Student: The target is a phosphoesterase from Synergistota: MSQRLGVIADTHGHADAWEKALKIWGDVEAILHAGDVLKSGIDTGLADLINISSVPVLIAKGNSDFPKDQESLNWPILSPYVMIWWHGKLILLSHGSHFSQVRELALRSRADLVITGHTHVGSLVREGRTWFLNPGGASLPRGRDPASVALIEESIIQIITLDGELLHYEIW

The starting design is a 78-residue minibinder: SFLDEILEKLRELIKPYVTDPNDLKRLIDALRAELKAINEGQSLLIYAKNKEGDVLILLVEKLRGSGEFEVTVIRIPN

How does it sit?

Tutor: Every structure and outcome here comes from prediction, with no binding measured. The binder's first strand pairs with the target's backbone at Met83 and Trp85, while its second helix covers those side chains and reaches target Arg108 and Ser109. We compare each mutant with the template, the best design so far.

Student: Binder Leu27, in that helix, rests on target Trp85. True or false: L27S is predicted to bind less tightly than the template.

Tutor: True, predicted binding is much weaker. Ser27 still meets Trp85, but the helix loses contacts with target Arg108 and Ser109. A small polar residue probably covers this hydrophobic surface poorly.

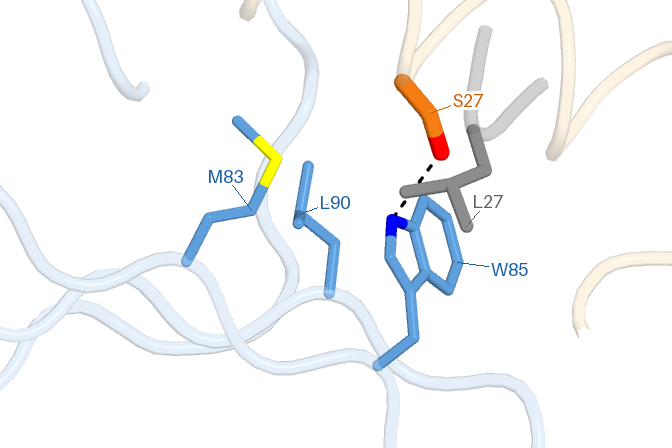
L27S, old side chain gray and new orange, with target Met83, Trp85 and Leu90 in blue. Only one of the repeated predictions is pictured each time, with dashes for its possible hydrogen bonds; the text goes by what most predictions agree on, which may be fewer bonds.

Student: One turn along, binder Leu31 touches target Met83. Could L31K cost some predicted grip?

Tutor: Yes, the modelled grip loosens greatly. No reliable pose emerges, so a penalty for burying lysine's charge is only an inference.

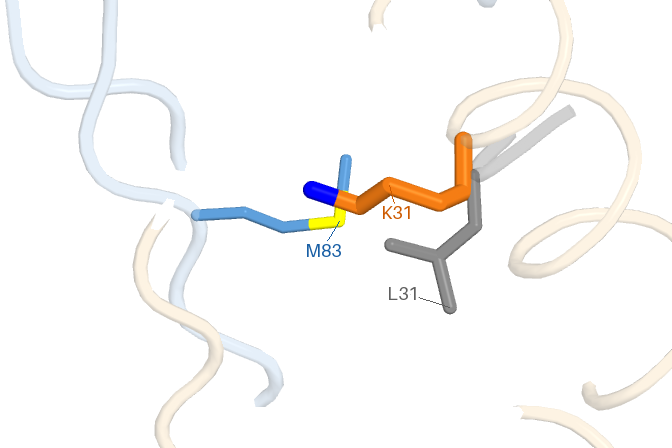
L31K beside target Met83.

Student: Binder Asp23 and Arg26 touch target Trp85, Arg26 pairs with target Asp112, and Glu34 hydrogen-bonds to target Ser109. Would D23N+R26M+E34R be predicted to bind weaker or stronger?

Tutor: Much weaker, the prediction suggests. The binder cannot be placed with confidence. All three mutations alter the helix's charge, and none can be blamed individually.

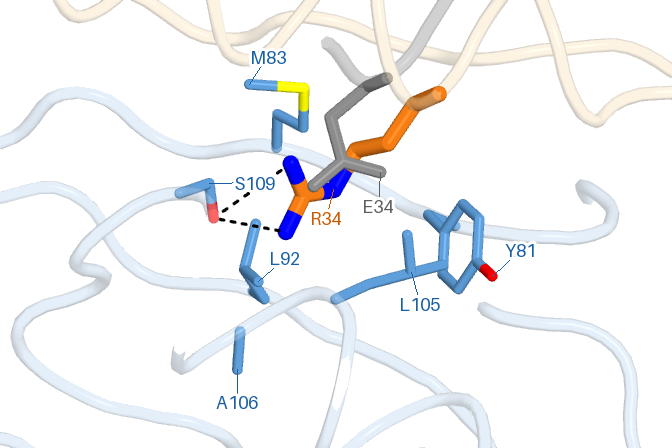
E34R near target Met83, Leu105 and Ser109.

Student: Binder Arg26 also hydrogen-bonds to the backbone of target Arg110. Is R26P expected to be worse at binding than the template?

Tutor: Yes, it is predicted to be worse. Pro26 makes no lasting contact, and binder Val18 leaves target Trp85. Proline removes the salt bridge and may distort the helix.

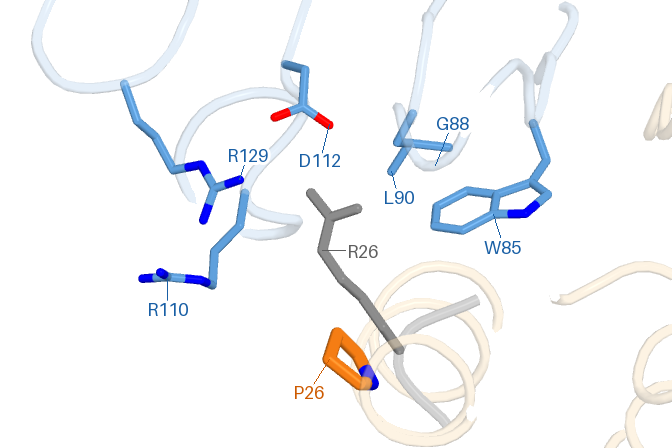
R26P with target Trp85, Arg110 and Asp112.

Student: Binder Ala33, on the same helix, lies against target Arg108. Is A33E predicted to strengthen or weaken binding?

Tutor: It is predicted to strengthen it, so A33E enters the template. Glu33 adds a salt bridge to Arg108, and binder Ala37 now meets target Leu105. Charge pairing probably secures this end of the helix.

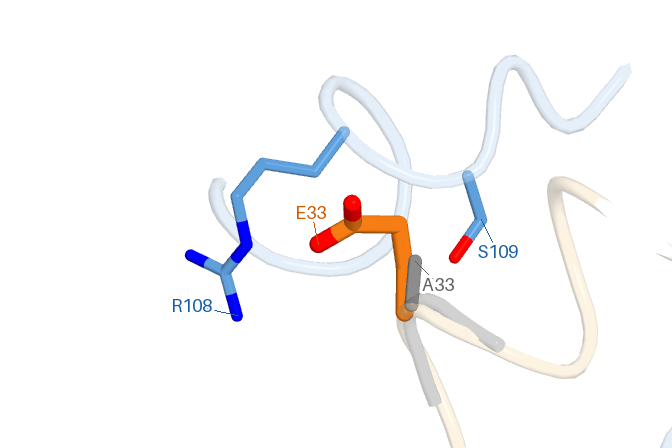
A33E beside target Arg108 and Ser109.

Student: In the first strand, binder Leu45 touches target Leu58, Leu78 and Val82. True or false: L45V is expected to bind less tightly.

Tutor: False; predicted binding is roughly equal, and the template keeps leucine. Val45 loses Leu58 but retains the backbone hydrogen bond to target Met83, which may matter more than reach.

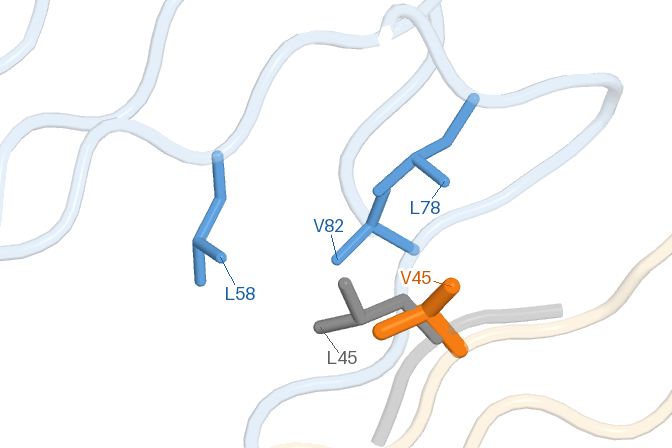
L45V among target Leu58, Leu78 and Val82.

Student: Could L27F, replacing the binder leucine on target Trp85, cost some modelled grip?

Tutor: No, the predicted grip tightens greatly, and L27F joins the template. Phe27 spans target Trp85 and Leu90, and binder Leu45 gains a backbone hydrogen bond to target Tyr81. The larger ring seems to fill this hydrophobic patch better.

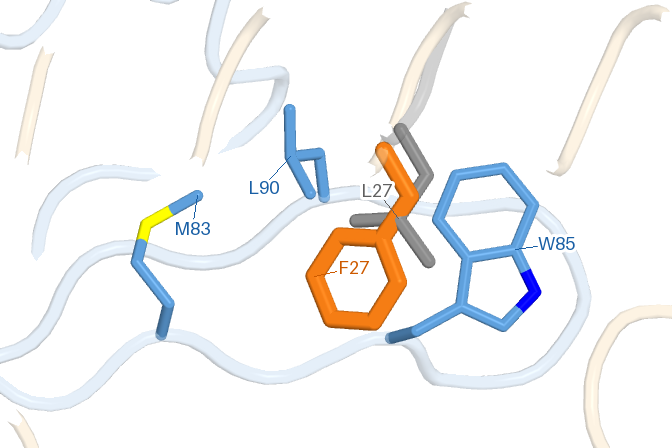
L27F with target Met83, Trp85 and Leu90.

Student: R26E+F27I+L45V changes that ring, the arginine paired with target Asp112, and the leucine on target Leu58 and Val82. Is predicted binding weaker or stronger?

Tutor: Far weaker, by prediction. Glu26 puts a negative charge near Asp112, Ile27 misses target Leu90, and Val45 loses Leu58. Since L45V alone was neutral earlier, suspicion falls on the other two.

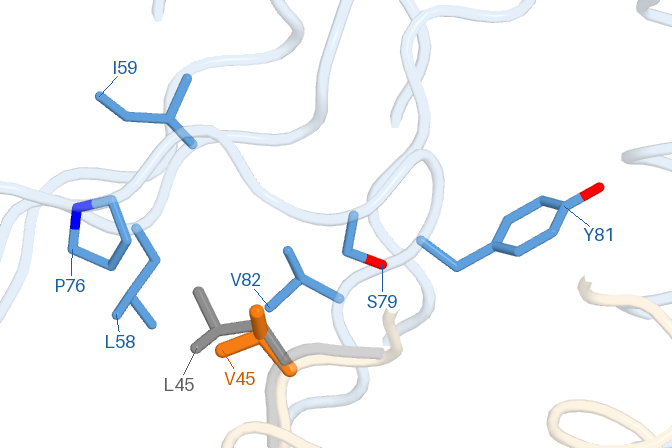
L45V near target Leu58, Tyr81 and Val82.

Student: Is L31I, changing the binder leucine against target Met83, expected to be worse at binding?

Tutor: No, it is computed to be equivalent, and the template stands. Ile31 only grazes Met83, while binder Phe27 gains target Ile84. Staying hydrophobic may be enough here.

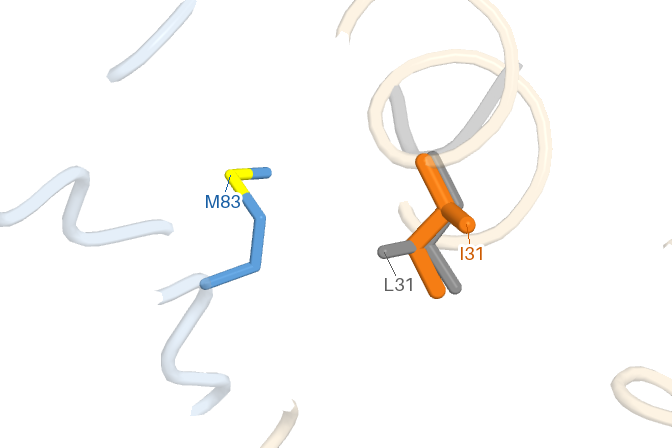
L31I beside target Met83.

Student: Binder Phe27 covers target Trp85 and Leu90, Gln42 touches target Pro80, and second-strand Leu59 brushes target Pro76 and Ser79. Is F27L+Q42E+L59I expected to strengthen or weaken binding?

Tutor: It is predicted to weaken it. Glu42 keeps Pro80 and Ile59 finds target Leu78, but Leu27 loses Leu90. Reversing the earlier ring substitution is the likeliest cause.

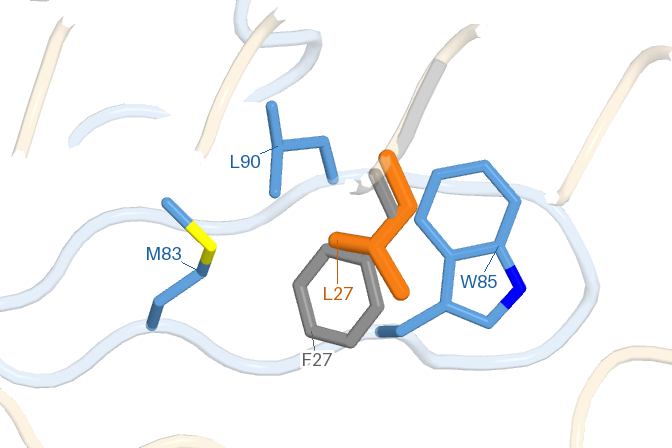
F27L with target Met83, Trp85 and Leu90.

Student: Binder Glu33 and Lys49 form salt bridges with target Arg108 and Glu29 respectively, and Leu44 touches target Tyr81 and Met83. True or false: E33I+L44Y+K49Y is computed to bind less tightly.

Tutor: True, much less tightly in the prediction. Ile33 and Tyr44 keep those neighbours, and Tyr49 hydrogen-bonds to Glu29, but both salt bridges vanish. That plausibly hurts, though the mutations' shares cannot be separated.

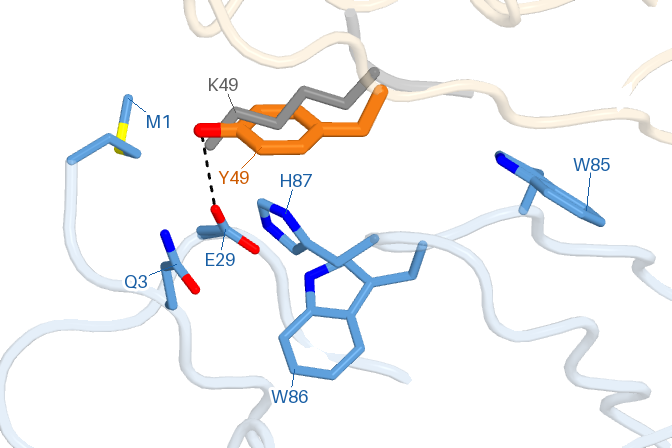
K49Y near target Glu29 and His87.

Student: Binder Arg26 engages target Leu90, Arg110 and Asp112. Could R26K loosen the modelled grip?

Tutor: No, the expected grip stays as before, and arginine remains. Lys26 loses the Arg110 hydrogen bond but keeps the Asp112 salt bridge, suggesting that positive charge is what counts.

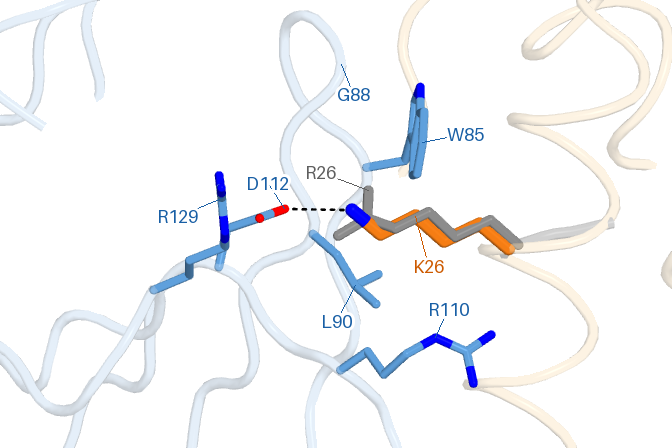
R26K with target Trp85, Leu90 and Asp112.

Student: Binder Leu59 scarcely reaches target Pro76 and Ser79. Would L59Y be expected to bind weaker or stronger?

Tutor: Probably neither; predicted binding is similar, so the template holds. Tyr59 settles against Pro76, while binder Ile76 leaves target Pro56. This position seems peripheral.

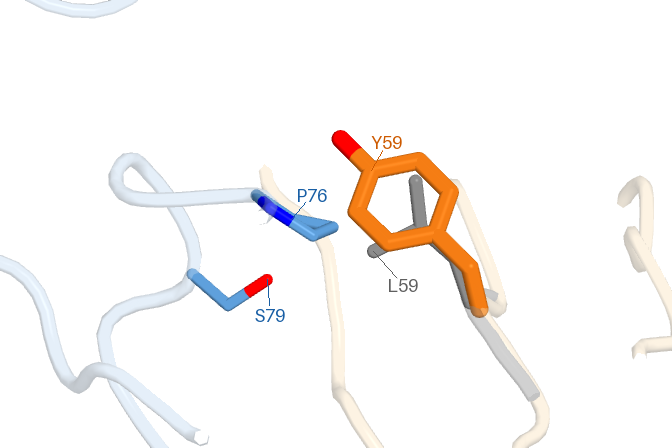
L59Y beside target Pro76 and Ser79.

Student: R26G+F27I+I46V alters the binder's partners for target Asp112 and Trp85, plus a strand residue skimming target Met83. Is it predicted to be worse at binding?

Tutor: Yes, far worse as modelled. Gly26 has no stable contact, Ile27 keeps Trp85 but loses target Leu90, and Val46 still skims Met83. The two helix mutations together probably explain it.

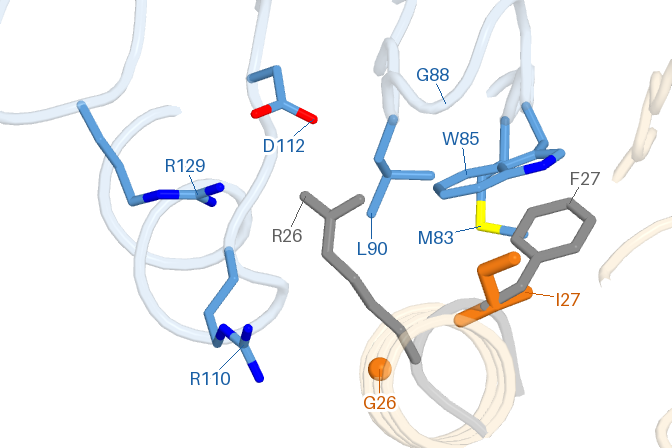
R26G and F27I with target Trp85, Leu90 and Asp112.

Student: On the first strand, binder Tyr47 hydrogen-bonds to target Glu29 and lies over target Ala30, Leu58 and Ile84. Is Y47I predicted to strengthen or weaken binding?

Tutor: It is expected to weaken it sharply. Ile47 preserves the backbone pairing but, of those partners, keeps only Leu58. Strand pairing apparently needs support from the ring's broad packing.

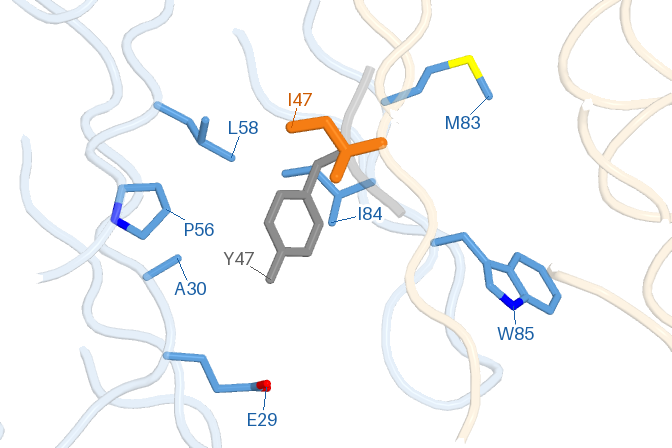
Y47I among target Glu29, Ala30, Leu58 and Ile84.

Student: Binder Leu31 touches target Met83; Glu34 meets target Met83, Leu105 and Ser109; Leu45 touches target Leu58 and Val82. True or false: L31I+E34G+L45V is expected to bind less tightly.

Tutor: False; it is predicted to bind more tightly and becomes the template. Ile31 and Gly34 make only glancing contact, and Val45 loses Leu58, while binder Arg26 gains target Trp85 and Phe27 gains target Ile84. Those gains also accompany the neutral L31I, so the contacts don't explain the result. E34G may contribute, but no mutant isolates it.

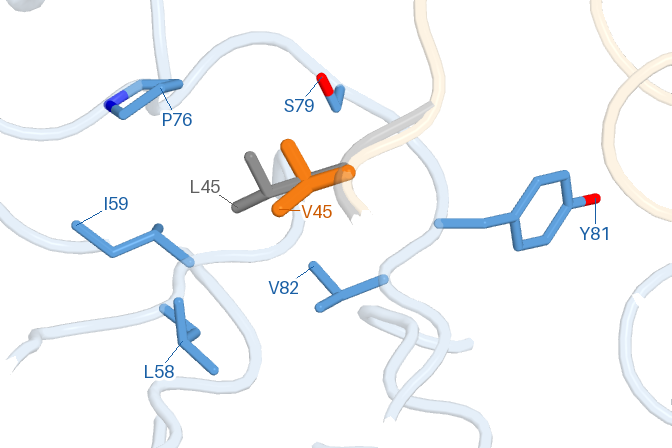
L45V with target Leu58, Tyr81 and Val82.

Student: Binder Gln42 touches target Pro80, Val45 touches target Val82, and Lys49 pairs with target Glu29. Could Q42E+V45L+K49M cost some predicted grip?

Tutor: No, the computed grip is about the same, and the template is unchanged. Glu42 keeps Pro80, Leu45 adds target Leu58 and Pro76, and Met49 loses the salt bridge but gains a backbone hydrogen bond to target Trp85. Gains and losses may cancel.

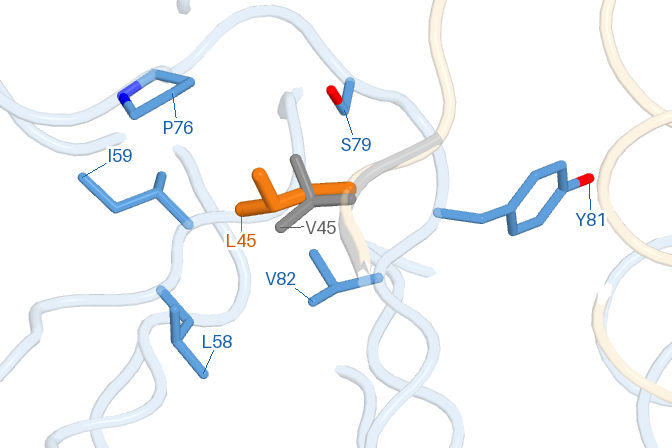
V45L near target Leu58, Pro76 and Val82.

Student: Which design ranks highest overall?

Tutor: The one carrying L27F+L31I+A33E+E34G+L45V, predicted to bind far better than the start: SFLDEILEKLRELIKPYVTDPNDLKRFIDAIREGLKAINEGQSLVIYAKNKEGDVLILLVEKLRGSGEFEVTVIRIPN

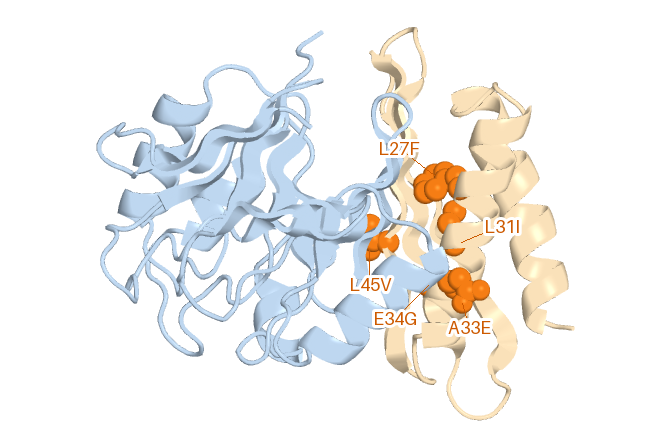
The whole final complex, target pale blue and binder pale orange, with side chains that differ from the start as orange spheres.

Student: What does this target want from a binder?

Tutor: The predictions favor a strand whose positions 45 and 47 pair with the backbone of target Tyr81, Met83 and Trp85, with tyrosine at 47 covering target Ala30, Leu58 and Ile84. On the binder's helix, they favor phenylalanine at 27 for target Trp85 and Leu90, arginine or lysine at 26 for target Asp112, and glutamate at 33 for target Arg108.

Other binder positions are more forgiving: 31 accepts leucine or isoleucine, 45 leucine or valine, and 59 leucine or tyrosine, while 34 can be glycine, at least alongside Ile31 and Val45. The predictions argue against a smaller side chain at 27, lysine at 31, proline or loss of the positive charge at 26, and giving up the tyrosine at 47.